Side-chain substitutions in an antibody Fv directed at human SUSD2

The site considered on human Sushi domain-containing protein 2 (SUSD2) poses a mixed chemical problem. Loops bearing arginines, acidic residues and exposed backbone lie beside a helical surface with nonpolar side chains. A binder has to cover this surface while compensating the charged and polar groups for the water they lose.

Target sequence: RLASAFGDPHFVTFDGTNFTFNGRGEYVLLEAALTDLRVQARAQPGTMSNGTETRGTGLTAVAVQEGNSDVVEVRLANRTGGLEVLLNQEVLSFTEQSWMDLKGMFLSVAAGDRVSIMLASGAGLEVSVQGPFLSVSVLLPEKFLTHTHGLLGTLNNDPTDDFTLHSGRVLPPGTSPQELFLFGANWTVHNASSL

Starting antibody Fv: VH: QVTLVESGGGVVQPGRSLRLSCAFSGFSLSTLGYDVGWIRQAPGKGLEWVAEIWYQDEKRYNPALKSRFTISRDNSKNTLYLQMNSLRAEDTAVYFCARDRKYDNSGKAFDIWGQGTTVTVSS VL: DIQMTQSPSFLSASVGDRVSITCKASQGISSYVAWYQQKPGKAPKLLIYDASTLQSGVPDRFSGSGSGTDFTLTISSLQPEDFATYYCQQLHIHPLTFGQGTKLEIK

Co-folded model of the target and the binder:
Amino acid sequence: RLASAFGDPHFVTFDGTNFTFNGRGEYVLLEAALTDLRVQARAQPGTMSNGTETRGTGLTAVAVQEGNSDVVEVRLANRTGGLEVLLNQEVLSFTEQSWMDLKGMFLSVAAGDRVSIMLASGAGLEVSVQGPFLSVSVLLPEKFLTHTHGLLGTLNNDPTDDFTLHSGRVLPPGTSPQELFLFGANWTVHNASSL
Amino acid sequence: QVTLVESGGGVVQPGRSLRLSCAFSGFSLSTLGYDVGWIRQAPGKGLEWVAEIWYQDEKRYNPALKSRFTISRDNSKNTLYLQMNSLRAEDTAVYFCARDRKYDNSGKAFDIWGQGTTVTVSS
Amino acid sequence: DIQMTQSPSFLSASVGDRVSITCKASQGISSYVAWYQQKPGKAPKLLIYDASTLQSGVPDRFSGSGSGTDFTLTISSLQPEDFATYYCQQLHIHPLTFGQGTKLEIK
């Protein structure tokens, strides 16, 4: 099942719920205890090529770890455009080959601006450049059914509980734009949990 | 009902400083994804954006004013401030505080304004 | 800085007229435009946000259109209370610049 986050930033949950959350900071996109999978993203104003800053925010980095895997971060490259891939906070080079087999995951780079990550569980991420921001897609195999939390929602074929807070409390259907901001902000990554 | 009330305006000589205040009622500066800021209007002139501060304490300034003006807030007093230093005659204006919705792209605008406080810089 | 250029700067019209005010941005700003009405001695009042969305409590004779660089505020049947100065504002890139204003006067 597929979920995505793109633009400034627009989210489509695993169960198909759409929302926009223009926050700034680091946020939990996905947590799944089944495999100890964690996906986090950074949202911040975009920097245009002429140095000006957008007022709205979007995703500029995403990080993933599953169990004891390596920690991979994909972020917008400074000055050069395109994407950088970091392994345990150190930049990788794909000049000599377009893939790497890492601890607990497999990376590939396509077209210089798209990174694919396959995790040992079968979960996958695809990250690409979209203007001053990232576009992120997360694909989960069926075994994750009923095991997800975060901004990408609960994967249970019931979109009415996709706005589940960190505490387990569910915001009701018809939640106002203001309450959606509370949902987004509720999934903030704190320093101790940052990847 | 949200209301914004500016204070601290007055007549001052060039080179002096003033601090403007904006008191909020019916809205907490600390708990929501709103920006608050200052807009000014010189006599007979249009609107000029001065500065804004996020609920997360990030600040943005009009580049022409950044060296002399500082925006801040005190959440315990639910009050927004504008510190204006080295005032010049061209800073003579009505200063408005205003609230901007931050919670989605389609909500970006200054939806609630105070009535303004007048600053006059003259010798 | 993004310049917002309003046209006309001054407009004279009668009650019942249909009027339009345009605003042109010096670069693309998507739909991040607001329109405000200001009467003498008063604070501005938000009319339109996101280029075309009517603010709650604003009469539906006001409408907004446009995207990219060219934006229009339209008043479909002018009322006595609509005589005021109108401003556009871009909210895409700091600093959040306003147009120079359009004064709408009764003929």

All structures and outcomes described here are computed predictions, and none has been tested by experiment. Numbering is sequential along each chain and follows no antibody scheme. Each trial makes one substitution in the working design, the best-ranked variant up to that point.

Trial 1. With heavy-chain Q56F, in CDR-H2, binding is expected to decrease sharply relative to the starting design. The glutamine only grazes target R24, and with phenylalanine the model gives no reliable pose. An aromatic ring may be poorly accommodated here, but there are no dependable contacts to show why. The substitution is dropped.

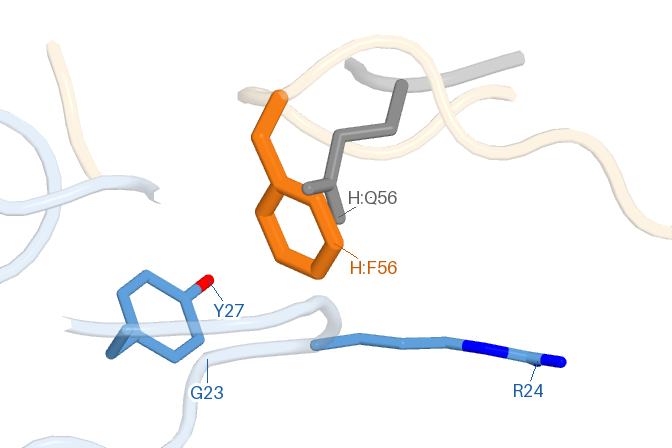
Heavy-chain Q56F, with the old side chain in gray, the new one in orange and target G23, R24 and Y27 in blue. Each close-up shows one of several predicted models, with close polar atoms joined by dashes; the text goes by what most predictions agree on, which may be fewer bonds.

Trial 2. When heavy-chain Y103W is present in CDR-H3, the binder's hold on the target is predicted to stay about the same. Tyrosine rests against P177, Q178 and F181 on the target's helical surface. Tryptophan keeps that packing and adds a hydrogen bond to the target P177 backbone, while CDR-H2 gains contacts with target N22, R24 and P45. These additions bring no clear advantage, and tyrosine stays.

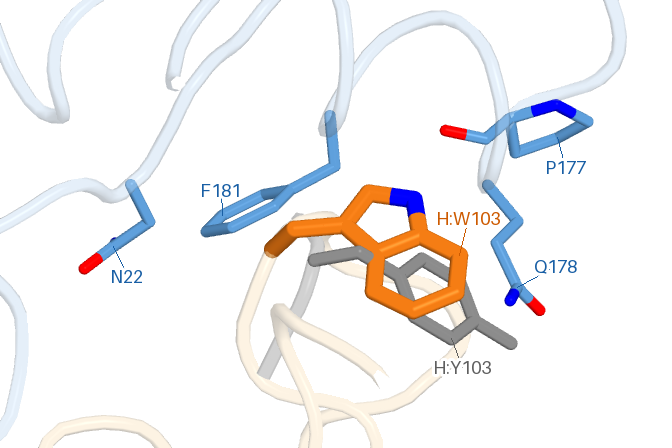
Heavy-chain Y103W with target N22, P177, Q178 and F181.

Trial 3. Here heavy-chain Q56H is examined, and predicted binding is greatly diminished. The glutamine's marginal contact with target R24 again gives way to an uncertain pose. Histidine is smaller and more polar than phenylalanine, so their shared ring shape is a likelier difficulty than hydrophobicity alone. The working design is unchanged.

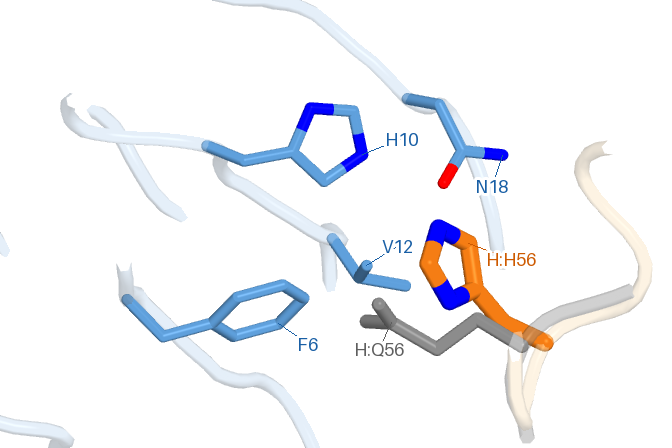
Heavy-chain Q56H, with the old binder laid onto the new pose, and target F6, H10, V12 and N18.

Trial 4. The heavy-chain Q56D variant is set against the working design, and its computed binding is superior. Aspartate turns a glancing contact with target R24 into a salt bridge. Heavy-chain W54 also gains packing against target P45, heavy-chain Y55 hydrogen-bonds to the target R24 backbone, and the positive charge of heavy-chain R60 is no longer close to that arginine. A short carboxylate probably complements the guanidinium group better than an amide or either ring does. Q56D enters the working design.

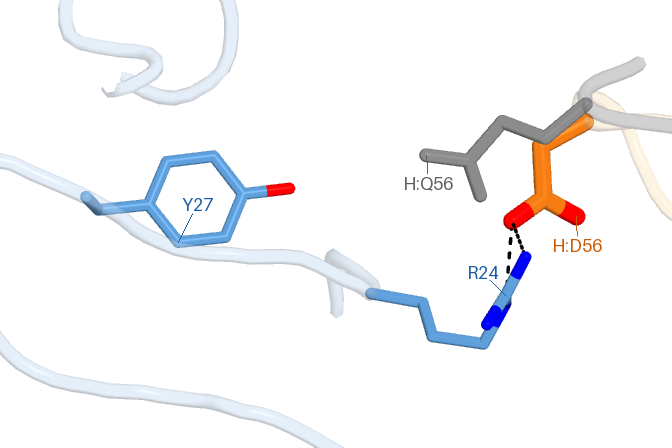
Heavy-chain Q56D with target R24 and Y27.

Trial 5. After heavy-chain W54T, in CDR-H2, the binder is predicted to show a loss in affinity. The indole lies against target R24 and P45, whereas threonine makes no persistent contact. Heavy-chain Y34 also loses its contacts with target Q178, and heavy-chain R60 again approaches the like charge of target R24. A broad ring can cover both arginine and proline, which a small branched side chain probably cannot. Tryptophan is retained.

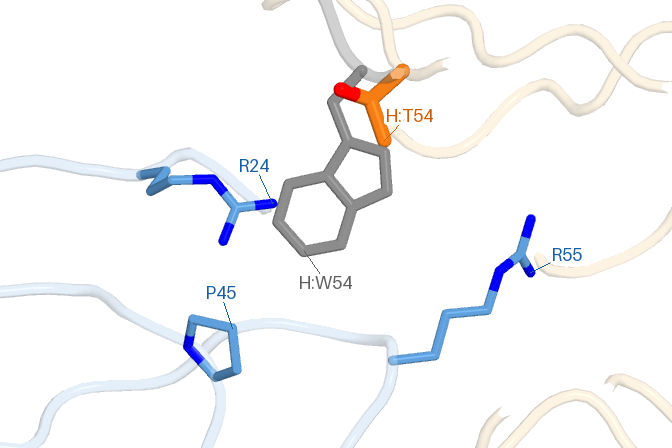
Heavy-chain W54T with target R24, P45 and R55.

Trial 6. Once heavy-chain G107E is introduced in CDR-H3, binding is expected to stay level with the working design. Glycine has no stable contact with the target, and glutamate only brushes target P177. Around target R55, heavy-chain R101 and K108 gain contacts while heavy-chain E52 loses its salt bridge. The new carboxylate finds no charged partner on the target, which may explain the lack of benefit. Glycine stays.

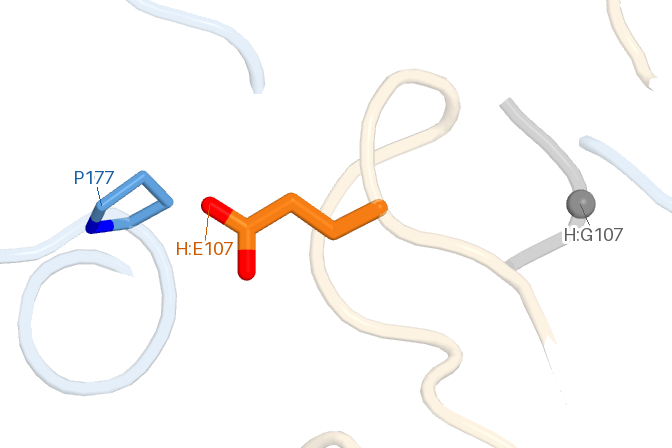
Heavy-chain G107E, with the old binder laid onto the new pose, and target P177.

Trial 7. With light-chain H94W present in CDR-L3, the binder's modelled hold on the target is essentially unchanged. Histidine lies against target R55. Tryptophan extends this packing to target E53, forms a main-chain hydrogen bond with it and also bonds to the target T54 backbone. The contacts do not explain why this richer interface ranks no higher. The substitution is not kept.

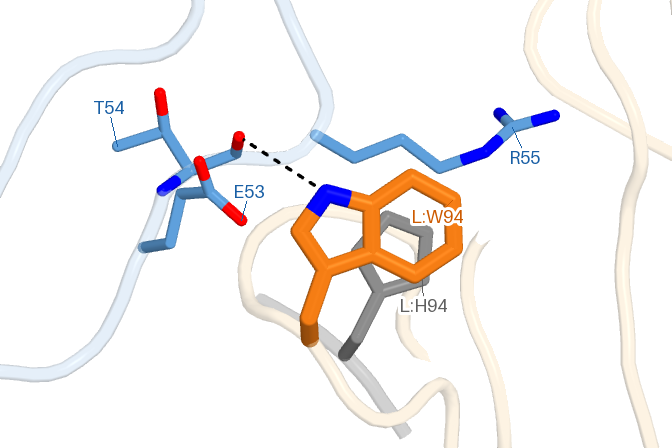
Light-chain H94W with target E53, T54 and R55.

Trial 8. Here light-chain H94Y is examined, and predicted binding is enhanced. Tyrosine keeps the histidine's contact with target R55, adds packing against target T54 and pairs its backbone with that of target E53. Elsewhere, heavy-chain Y103 makes a main-chain hydrogen bond with target N22 and light-chain I93 meets target M48, although heavy-chain Y34 loses its hydrogen bond to target Q178. Tryptophan makes the same backbone pairing without benefit, so the advantage may lie in how the smaller phenol ring fits this loop. H94Y is carried forward.

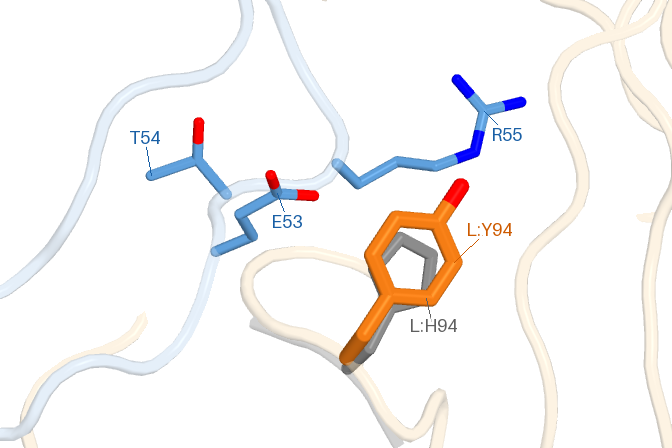
Light-chain H94Y with target E53, T54 and R55.

Trial 9. The heavy-chain K102W variant, altered in CDR-H3, is compared with the working design, and its computed binding is inferior. Lysine touches target N22, bonds to it through its own backbone, and hydrogen-bonds to the target R55 backbone despite the nearby like charge. Tryptophan bonds to the target N22 backbone and spreads across target N22, R24, R55, G56, T57 and F181. However, heavy-chain L32 and Y34 lose their packing on the helical surface, and heavy-chain D35 shifts its salt bridge from target R55 to R24. The bulky indole may gain its contacts at its neighbours' expense, and it is not adopted.

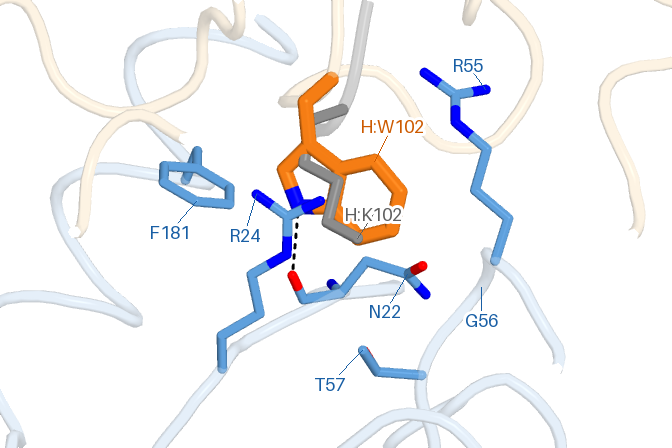
Heavy-chain K102W with target N22, R24, R55, G56, T57 and F181.

Trial 10. After heavy-chain E58Q, in CDR-H2, predicted affinity is on a par with the working design. Glutamine preserves the packing against target R24 but gives up the salt bridge. Heavy-chain D35 and E52 also lose their salt bridges to target R55. These ion pairs may contribute little on balance, perhaps because desolvation offsets their attraction. Glutamate remains.

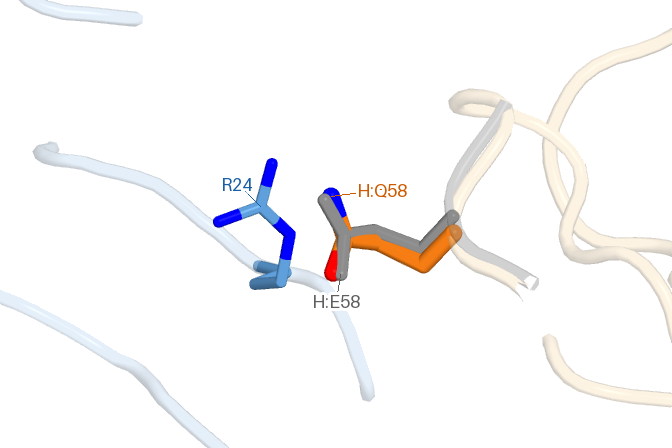
Heavy-chain E58Q with target R24.

Trial 11. Once heavy-chain K102F is made, binding is expected to decrease slightly. Phenylalanine removes the lysine's charge from beside target R55 and sits against target N22, R24, R55 and F181, but the lysine's hydrogen bonds are lost. Heavy-chain D35 switches to target R24, and neither it nor heavy-chain E52 still pairs with target R55. The added packing seems not quite to repay the lost polar contacts, and the working design stands.

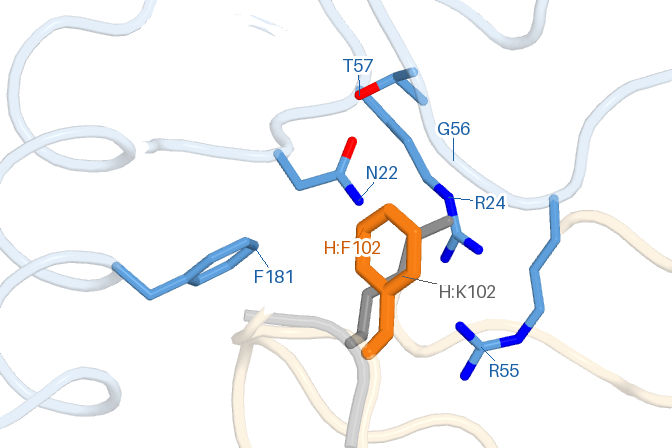
Heavy-chain K102F with target N22, R24, R55, G56, T57 and F181.

Trial 12. With heavy-chain K102Y present, the binder's hold on the target is predicted to tighten. Tyrosine replaces the lysine's contacts with packing against target N22, R24, R55 and F181 and a hydrogen bond to the target N22 backbone. Heavy-chain N105 also bonds to the target T20 backbone. The packing partners and the salt-bridge changes at heavy-chain D35 and E52 match those seen with phenylalanine, which points to the hydroxyl as the useful difference. Because tryptophan also bonds to target N22, the position probably favors a hydrogen-bond donor on a ring of moderate size. K102Y joins the working design.

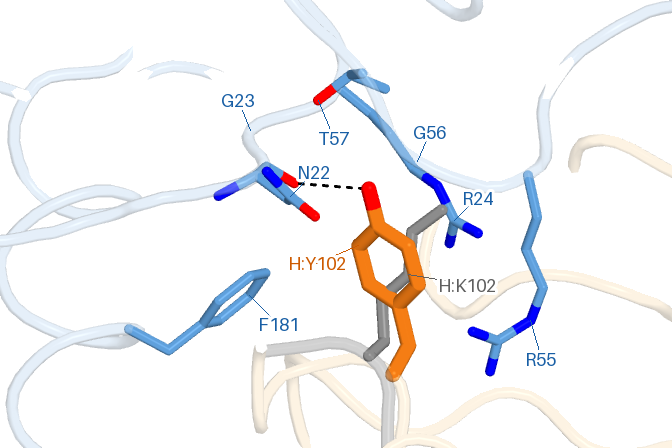
Heavy-chain K102Y with target N22, G23, R24, R55, G56, T57 and F181.

Trial 13. Here heavy-chain Y103W is examined in the updated background, and predicted binding is largely unaffected. Either ring covers target P177, Q178 and F181, while in the variant heavy-chain Y102 and light-chain L91 lose their packing against target R55. As in trial 2, tyrosine appears large enough for this surface, and it is retained.

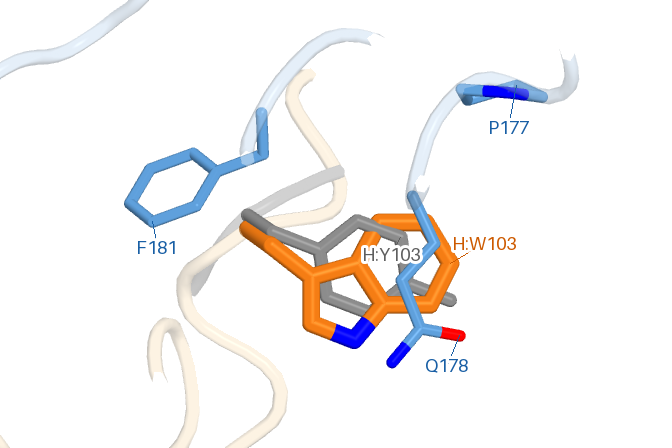
Heavy-chain Y103W with target P177, Q178 and F181.

Trial 14. The heavy-chain Y34T variant, altered in CDR-H1, is set against the working design, and its computed binding is far inferior. Tyrosine only skims target Q178 and threonine makes no lasting contact, so direct contacts do not account for the size of the loss. Elsewhere, heavy-chain Y55, N105 and K108 lose interactions with target R24, T20 and N22, respectively, while heavy-chain D35 and E52 regain salt bridges to target R55. The ring may therefore support the arrangement of the surrounding loops. Tyrosine is kept.

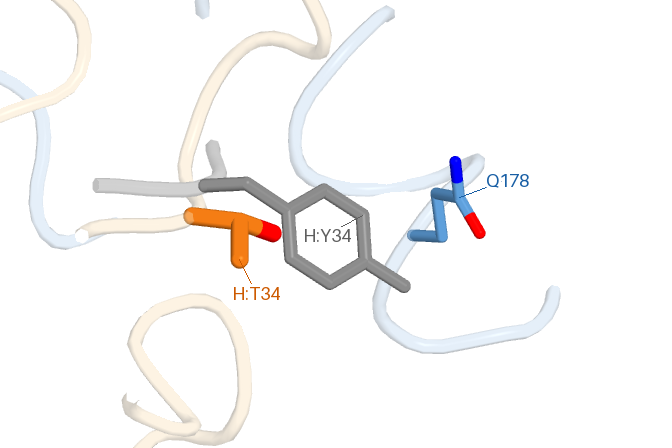
Heavy-chain Y34T with target Q178.

The best design overall combines heavy-chain Q56D+K102Y with light-chain H94Y. It is predicted to bind far better than the starting design, and its interface is modelled with confidence.

Final sequence: VH: QVTLVESGGGVVQPGRSLRLSCAFSGFSLSTLGYDVGWIRQAPGKGLEWVAEIWYDDEKRYNPALKSRFTISRDNSKNTLYLQMNSLRAEDTAVYFCARDRYYDNSGKAFDIWGQGTTVTVSS VL: DIQMTQSPSFLSASVGDRVSITCKASQGISSYVAWYQQKPGKAPKLLIYDASTLQSGVPDRFSGSGSGTDFTLTISSLQPEDFATYYCQQLHIYPLTFGQGTKLEIK

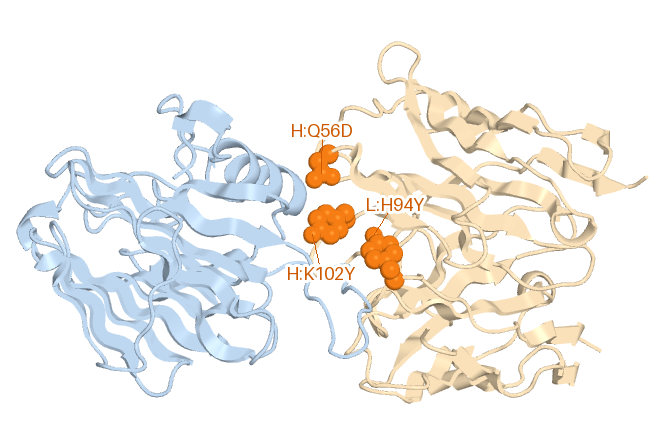
The whole final complex, with the target in pale blue, the binder in pale orange and the side chains of heavy-chain Q56D+K102Y and light-chain H94Y as orange spheres.

For this target, the predictions favor aromatic and acidic side chains around R24 and R55. Target R24 is covered by heavy-chain W54, Y55 and Y102 and pairs with heavy-chain D35. Target R55 pairs with heavy-chain D100 and lies against light-chain L91, Y94 and L96. Heavy-chain L32, Y55 and Y103 cover the helical surface around target F181.

Among the residues tried, tyrosine is preferred at heavy-chain 102 and light-chain 94, where packing is combined with hydrogen bonding to the target backbone. Aspartate is preferred at heavy-chain 56, although its salt bridge is not among the contacts of the final model. The predictions argue against rings at heavy-chain 56, tryptophan or (mildly) phenylalanine at heavy-chain 102, and threonine in place of heavy-chain W54 or Y34. Extra contacts alone are a poor guide, since no introduced tryptophan improves predicted binding.